# A nanobody at the surface of a BrnT toxin

The target is a BrnT family toxin from Pseudomonas, and the binder is a nanobody. All structures and changes in binding here come from computation, not experiment.

Target sequence: MLIIYCGYDNRIRITYDPAKDACNVEERGLPFALVRDFEWSTALILEDDRFGYGKCRYRAMGYIGVRLHVVVFTPRGDAVHVISLRKANKREVKNYDQETQP

Starting nanobody: QVQLQESGGGLVQAGGSLRLSCAKSGRAFSLINMGWFRQAPGKEREFVAAINGIFGTPNYADSVKGRFTILRDKGMNTAYLQMNSLEPEDTAVYYCAATNLFTNDLSDAQFWGQGTQVTVSS

Predicted structure:
Amino acid sequence: MLIIYCGYDNRIRITYDPAKDACNVEERGLPFALVRDFEWSTALILEDDRFGYGKCRYRAMGYIGVRLHVVVFTPRGDAVHVISLRKANKREVKNYDQETQP
Amino acid sequence: QVQLQESGGGLVQAGGSLRLSCAKSGRAFSLINMGWFRQAPGKEREFVAAINGIFGTPNYADSVKGRFTILRDKGMNTAYLQMNSLEPEDTAVYYCAATNLFTNDLSDAQFWGQGTQVTVSS
């Protein structure tokens, strides 16, 4: 298990499985370490109750740089344990814009 | 601008119950930490309860443990404070507080409500 800290708030601990990270890099070119730059303060976060895991999962839609991403994670102790990372699709970008407009 | 709106305050007899709600107004980002503070006349504002929407572990002031329960909705837009076994000493203005950071420390919370009065008569 690897541990990193959020770049803008080092009180946020981020962990991940190196094997899942390697799979994500191979399949999508996105190392989980990029989550250190994820903008939690402007994210839309929903609890994902879809079964199969026996514990709470969350889907966070937010920016890494100028590009909207989707991070799937689960709480583990006081850490954000990353399960997957991908770029948001056009439908998700549209939904994010609608939900976050004033 | 994100604004918090409390509701559910009022007058209740000692031993009774009230449920406070706090909802953010507008279409805003997820508020990860939400909680409640209270201020009685002549006293400093004191922490009551907080809940982190991700880690789910509530935190309570000792004076309310076992009597109050903090809850949140899954969309991280609303927090609730279920207040049971109310005592006259619980009389105060109750303020909702929130931040979009992961910390449970709401003392410097970014967002505050205007407060709702809770009065517990003997």

Numbering runs sequentially along each chain, without an antibody scheme. The nanobody's CDR1 loop lies along target Thr42, Ala43 and Ile45 and reaches Glu99 and Thr100. CDR2 covers target Tyr58, Phe73 and Pro75, while CDR3 meets Arg11, Ile12, Trp40 and Val80. Framework Lys74 forms a salt bridge with target Asp49.

Each candidate mutates the running best, initially this design, and is compared with it. Mutated residues are always the binder's.

## CDR3, CDR1 and the CDR2 tip

Is changing proline 58 to threonine and threonine 103 to tryptophan deleterious to binding? Pro58 has no steady target contact; Thr103 rests against target Arg11.

Prediction: No, it is advantageous, and both mutations carry forward. Trp103 packs against target Arg11 and Ile12 and hydrogen-bonds to the Arg11 backbone, while Thr58 makes no steady contact. The larger ring plausibly helps, though it is not tested alone.

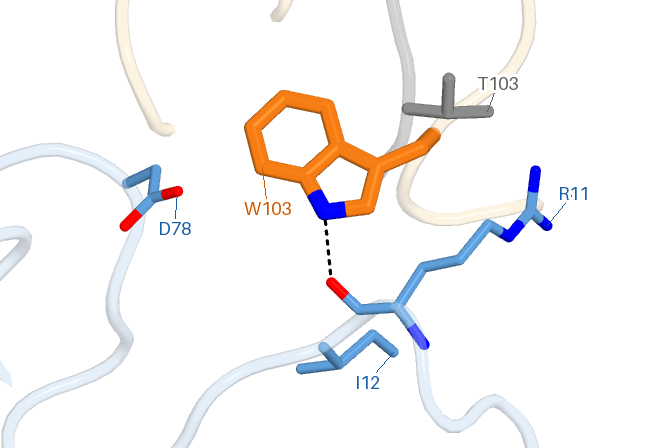
Threonine 103 to tryptophan near target Arg11, Ile12 and Asp78, with the old side chain gray, the new one orange and target residues blue. Throughout, dashed lines are the polar contacts of just the one model drawn; the discussion ignores those that don't recur across predictions.

Tighter, looser or the same: what is the verdict on leucine 31 to isoleucine with isoleucine 32 to lysine? Leu31 has no stable partner; Ile32 touches target Ile45.

Prediction: Much looser. No reliable pose emerges, so contacts cannot show which mutation is responsible.

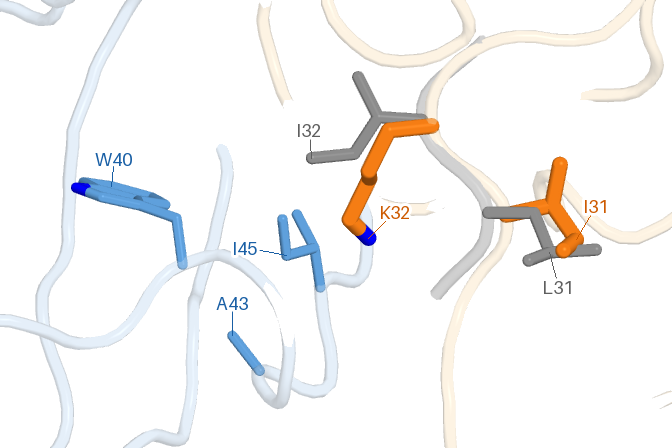
Leucine 31 to isoleucine and isoleucine 32 to lysine, overlaid on the earlier pose near target Trp40, Ala43 and Ile45.

Does isoleucine 54 to arginine give better affinity than the running best has? Ile54 lies against target Ile45 and Phe73, and its backbone hydrogen-bonds to Tyr58.

Prediction: No, far poorer affinity. The binder cannot be placed with confidence. A long, charged side chain probably suits this hydrophobic patch badly.

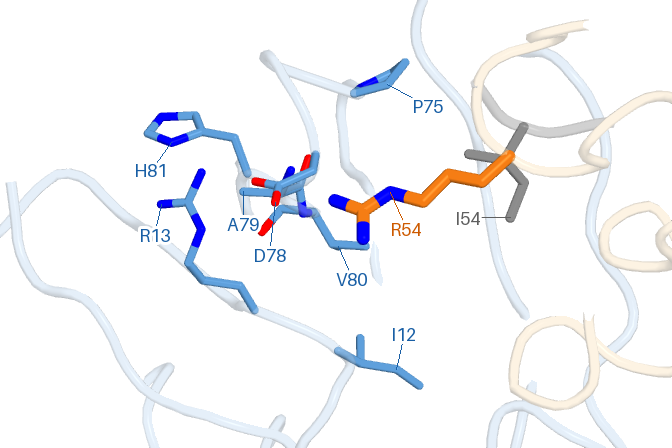
Isoleucine 54 to arginine, overlaid on the earlier pose near target Pro75, Asp78, Ala79 and Val80.

If we change phenylalanine 29 to glutamate and isoleucine 54 to valine, do we lose affinity? Phe29 touches target Thr42 and Thr100; Ile54 sits in the patch just described.

Prediction: Yes, affinity falls sharply. Val54 packs against target Tyr58, Phe73 and Pro75, but Glu29 finds no partner. The pose shifts, and binder Ser30 loses its backbone bond to target Ala43. Losing the ring may unseat CDR1, although valine could also contribute.

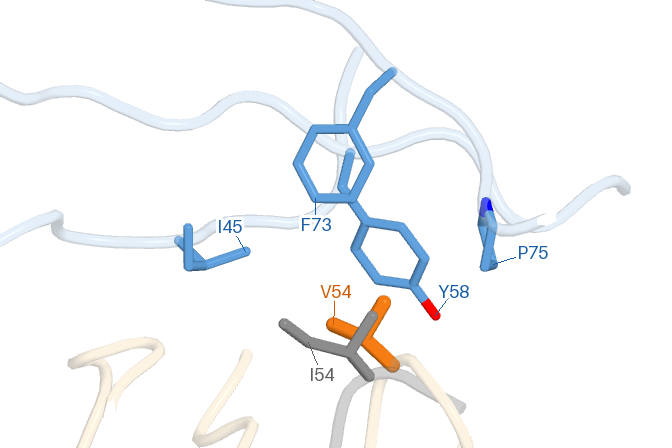
Isoleucine 54 to valine beside target Ile45, Tyr58, Phe73 and Pro75.

What do arginine 27 to asparagine and serine 30 to arginine do to the interaction? Arg27 bonds to the target's Gln98 backbone and touches Glu99 and Thr100. Ser30 hydrogen-bonds to the backbone at target Ala43 and Ile45.

Prediction: They loosen it greatly. Arg30 forms a salt bridge with target Glu47, but Asn27 has no steady contact and the binder shifts. One new charge pair apparently cannot replace the lost backbone bonds.

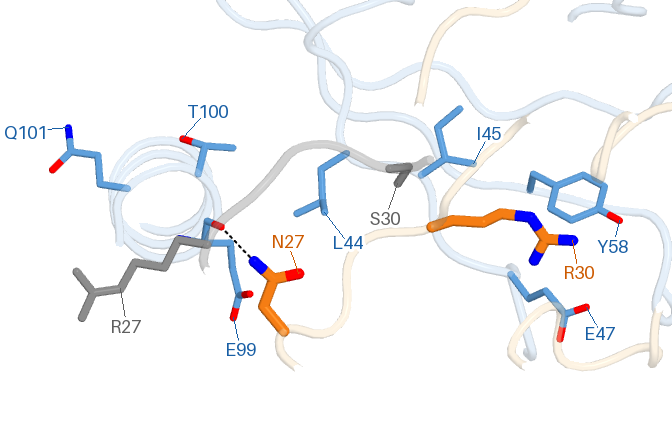
Arginine 27 to asparagine and serine 30 to arginine, with target Ile45, Glu47, Glu99 and Thr100.

## Along CDR2 and CDR1

How do glycine 53 to phenylalanine and asparagine 104 to aspartate alter the interaction? Gly53 grazes target Tyr58; Asn104 has no lasting contact.

Prediction: The interaction is enhanced, and this becomes the running best. Phe53 still only brushes Tyr58, Asp104 gains no partner, and binder Phe29 leaves target Thr100. The contacts do not explain the gain.

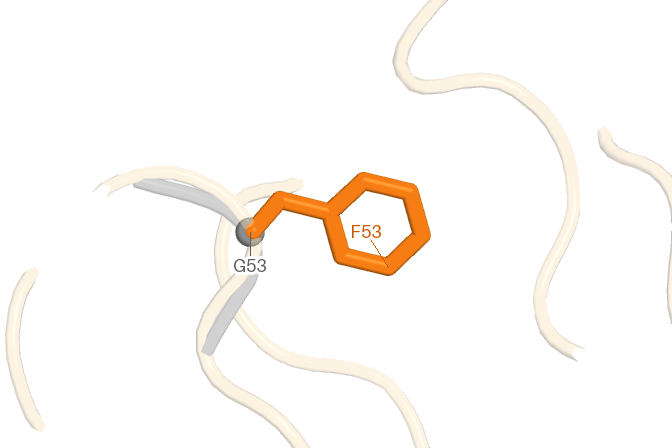
Glycine 53 to phenylalanine, with no target residue close enough to draw.

Is arginine 27 to glutamine with phenylalanine 55 to tyrosine deleterious? Arg27 contacts target Gln98, Glu99 and Gln101; Phe55 covers Pro75, Gly77, Asp78 and Ala79.

Prediction: Yes, severely. Tyr55 keeps most of that packing and bonds to the Ala79 backbone, but Gln27 only skims the target's tail, and binder Trp103 loses a bond to target Arg11. Removing a positive charge near Glu99 may matter, though neither mutation is isolated.

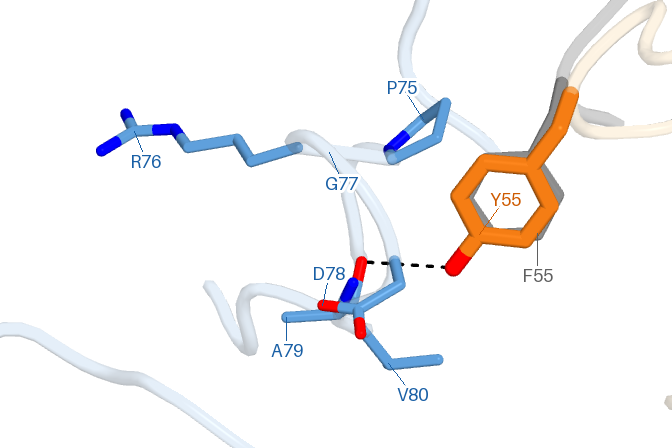
Phenylalanine 55 to tyrosine beside target Pro75, Gly77, Asp78 and Ala79.

What is the verdict on phenylalanine 29 to glutamine with isoleucine 32 to alanine? The old residues touch target Thr42 and Ile45, respectively.

Prediction: Much looser. Gln29 makes only glancing contacts and Ala32 no steady ones. The pose moves, breaking the bonds from binder Arg27 to target Gln98 and binder Ser30 to target Ala43. CDR1 probably loses packing that holds it in place.

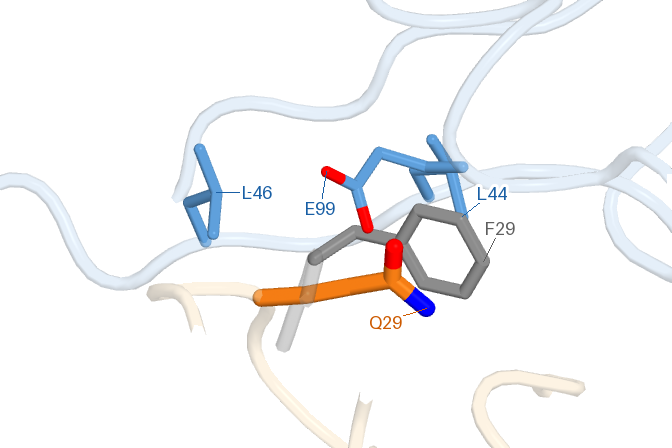
Phenylalanine 29 to glutamine near target Leu44, Leu46 and Glu99, with the old binder overlaid on the new pose.

Does arginine 27 to tyrosine with isoleucine 54 to arginine improve affinity? Arg27 holds the target's tail at Gln98, Glu99 and Gln101; Ile54 meets Tyr58 and Phe73.

Prediction: No, affinity is far poorer, with no dependable pose. Arg54 had this effect alone, so little can be inferred about Tyr27.

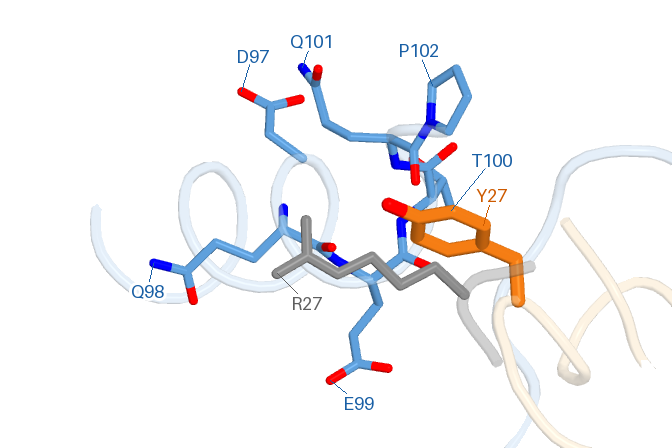
Arginine 27 to tyrosine, overlaid on the earlier pose beside target residues Asp97 through Pro102.

## Around binder positions 32 and 33

Do we lose affinity with isoleucine 32 to lysine and asparagine 33 to methionine? Ile32 leans on target Ile45; Asn33 has no steady partner.

Prediction: No, affinity is roughly kept, and the running best stands. Lys32 hydrogen-bonds to the target's Trp40 backbone, trading packing for a polar contact. Met33 forms no lasting contact.

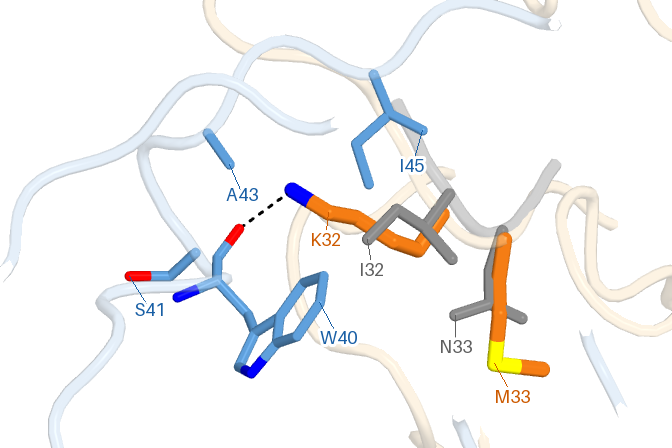
Isoleucine 32 to lysine and asparagine 33 to methionine near target Trp40, Ser41, Ala43 and Ile45.

What does isoleucine 32 to lysine do alone, replacing the side chain against target Ile45?

Prediction: It loosens the interaction. Lys32 bonds to the backbone at target Trp40 and Ala43, which may not repay the lost packing and the cost of shielding a charge from water. The comparison suggests that Met33 offset this loss in the previous candidate.

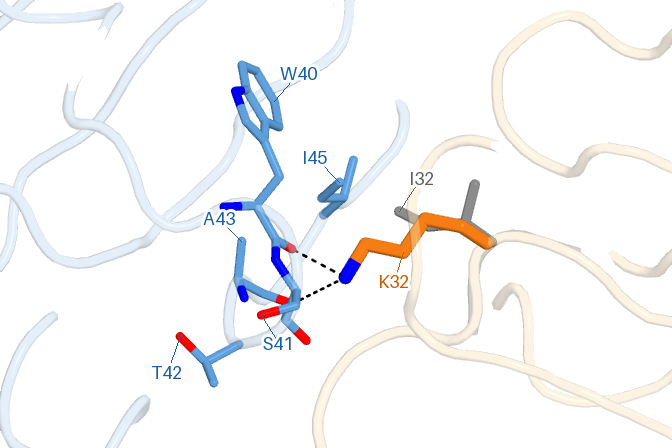
Isoleucine 32 to lysine beside target Trp40, Ala43 and Ile45.

How do isoleucine 32 to lysine, asparagine 52 to histidine and aspartate 108 to asparagine alter the interaction? Only Ile32 has a steady target contact, with Ile45.

Prediction: The interaction is enhanced, and all three carry forward. Lys32 bonds to the target's Trp40 backbone, and binder Phe29 regains target Thr100. Since lysine alone was unfavorable, His52, Asn108 or both presumably help indirectly; neither holds a target contact.

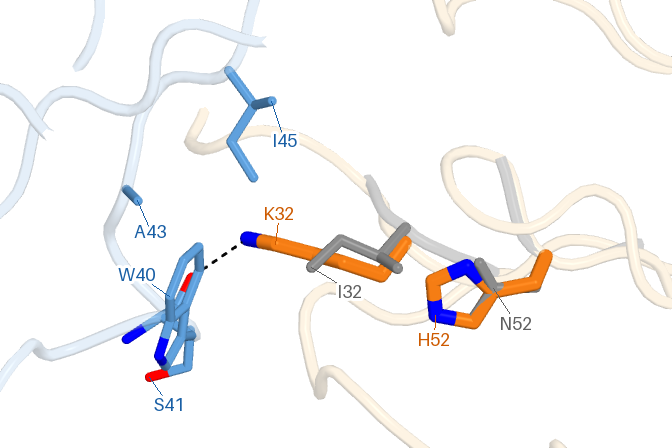
Isoleucine 32 to lysine and asparagine 52 to histidine, with target Trp40, Ser41, Ala43 and Ile45.

Is asparagine 33 to methionine deleterious now? Asn33 still has no stable target partner.

Prediction: No, it is advantageous, and it joins the running best. Met33 adds no steady contact, and binder Phe55 loses target Gly77. Methionine might support the loop's shape, but the contacts offer no explanation.

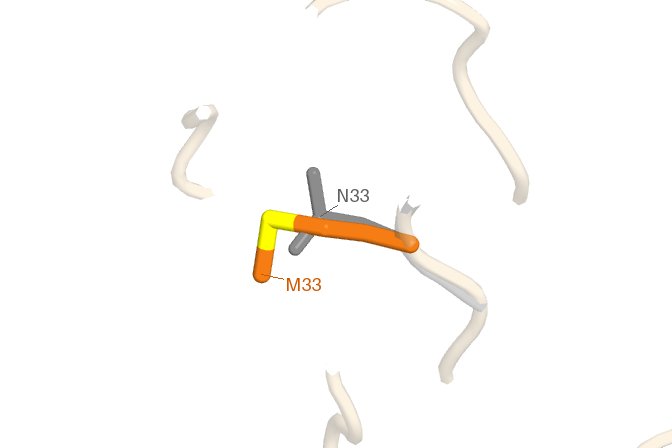
Asparagine 33 to methionine, with no target residue within drawing distance.

## The hydrophobic contacts of the three loops

Is binding tighter, looser or the same with arginine 27 to lysine and isoleucine 54 to glutamate? Arg27 contacts target Glu99 and Gln101; Ile54 nestles against Tyr58, Phe73 and Pro75.

Prediction: Much looser, with no convincing pose. Lysine preserves the charge at 27, so glutamate in the hydrophobic patch is the likelier cause, though unproven.

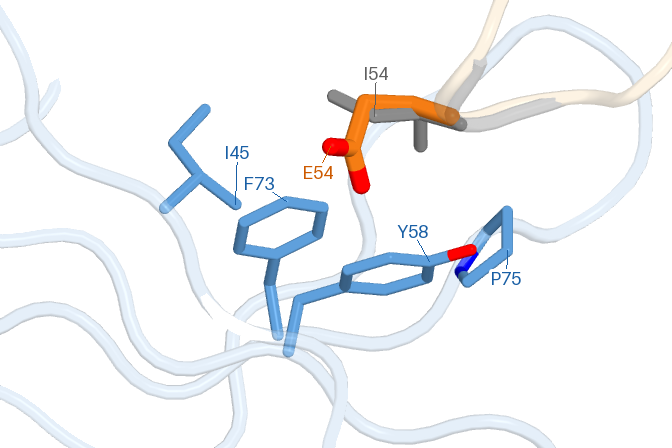
Isoleucine 54 to glutamate, overlaid on the earlier pose beside target Ile45, Tyr58, Phe73 and Pro75.

Does phenylalanine 29 to threonine with phenylalanine 55 to arginine beat the running best's affinity? Phe29 touches target Thr42 and Thr100; Phe55 touches Pro75, Asp78 and Ala79.

Prediction: No, affinity is far poorer, and the binder's placement becomes uncertain. Removing both rings probably sacrifices too much packing.

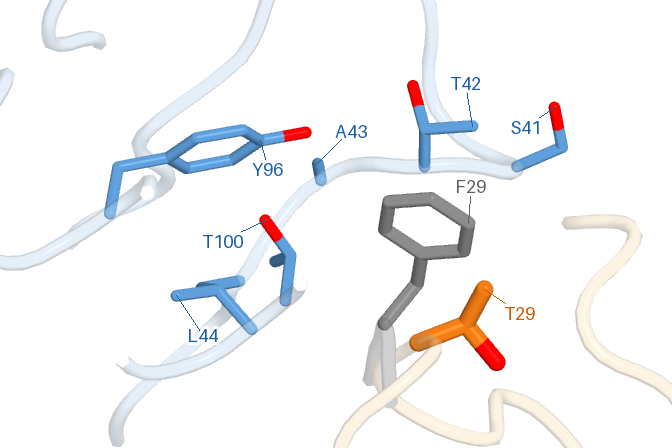
Phenylalanine 29 to threonine near target Thr42, Tyr96 and Thr100.

If we change lysine 32 to isoleucine, methionine 33 to alanine and tryptophan 103 to threonine, do we lose affinity? Lys32 bonds to target Trp40, Met33 has no steady partner, and Trp103 engages Arg11 and Ile12.

Prediction: Yes, affinity falls. Ile32 merely brushes target Ile45, while Ala33 and Thr103 hold no contacts. The lost tryptophan packing and hydrogen bonds are plausible causes, but the three effects cannot be separated.

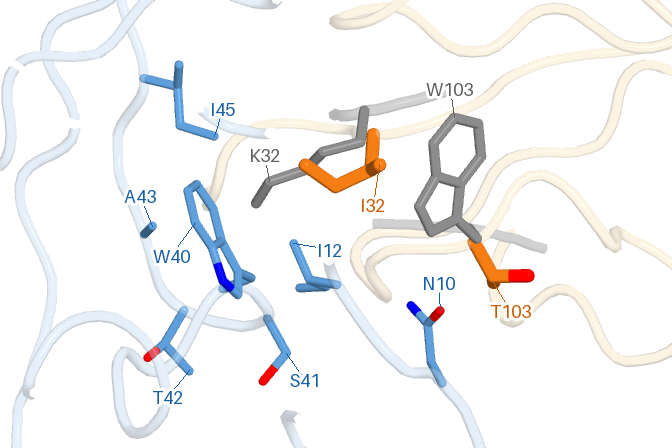
Tryptophan 103 to threonine and lysine 32 to isoleucine, with target Ile12, Trp40 and Ile45.

What do phenylalanine 55 to histidine and phenylalanine 102 to methionine do to the interaction? Phe55 covers target Pro75, Asp78 and Ala79; Phe102 sits against Ile12, Trp40 and Val80.

Prediction: They loosen it greatly, leaving no trustworthy pose. A more polar ring and a flexible chain may each fit worse than phenylalanine.

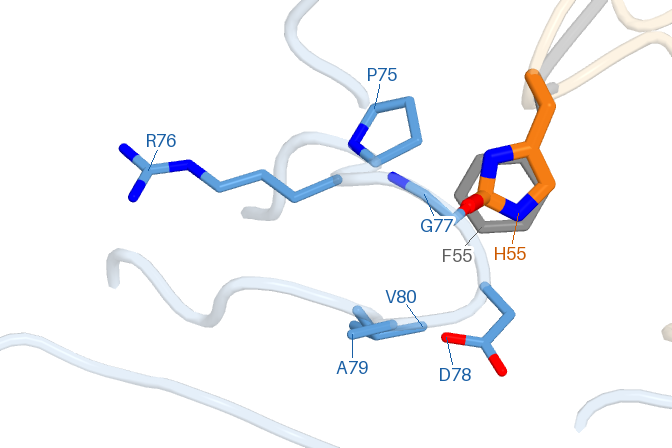
Phenylalanine 55 to histidine beside target Pro75, Asp78 and Ala79.

How does phenylalanine 102 to isoleucine alter the interaction? The ring packs against target Ile12, Trp40 and Val80.

Prediction: The interaction is greatly diminished. Ile102 keeps Ile12 and Trp40 but loses Val80, and binder Trp103 loses a backbone bond to target Arg11. This site seems to need the ring's size and shape as well as its hydrophobicity.

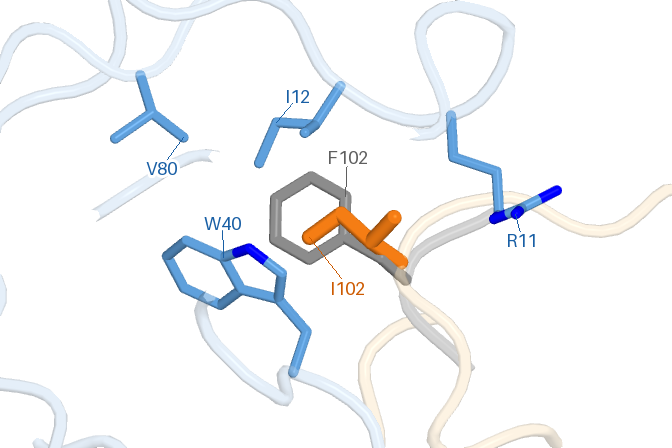
Phenylalanine 102 to isoleucine among target Arg11, Ile12, Trp40 and Val80.

## The whole interface

The best design overall adds Met33 to Lys32, His52, Phe53, Thr58, Trp103, Asp104 and Asn108. It is predicted to bind far better than the start, with a confidently modelled interface.

Final nanobody: QVQLQESGGGLVQAGGSLRLSCAKSGRAFSLKMMGWFRQAPGKEREFVAAIHFIFGTTNYADSVKGRFTILRDKGMNTAYLQMNSLEPEDTAVYYCAATNLFWDDLSNAQFWGQGTQVTVSS

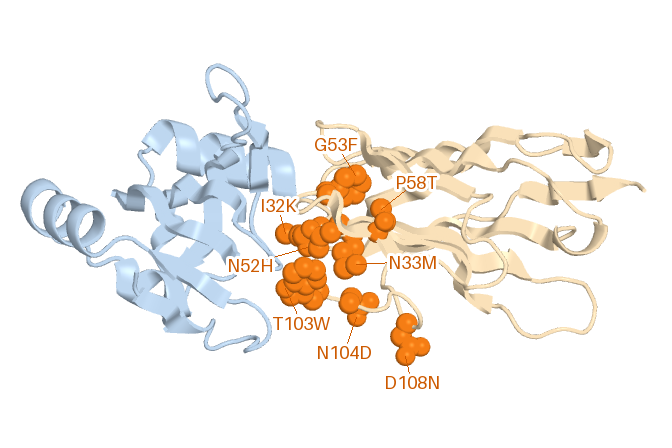
The final complex, with the target pale blue, the binder pale orange and side chains that differ from the start as orange spheres.

The predictions favor hydrophobic side chains at two target patches: binder Ile54 against Tyr58, Phe73 and Pro75, and binder Phe102 against Ile12, Trp40 and Val80. Arginine at 54 and isoleucine at 102 are each very costly alone. With evidence only from combined mutations, they also favor aromatic rings at binder positions 29, 55 and 103.

Among the binder's polar contacts, they favor small Ser30 along the target backbone at Ala43 and Ile45, and long, positive Arg27 beside target Glu99. Lys32 is favored only in suitable company, while Met33 helps without a steady contact. Binder Lys74 and Asn100 contact target Asp49 and Ser41 in the final design but remain untested.

The predictions argue against placing charge in the hydrophobic patches, shrinking the aromatic anchors, or giving up CDR1's backbone bonds for a new salt bridge.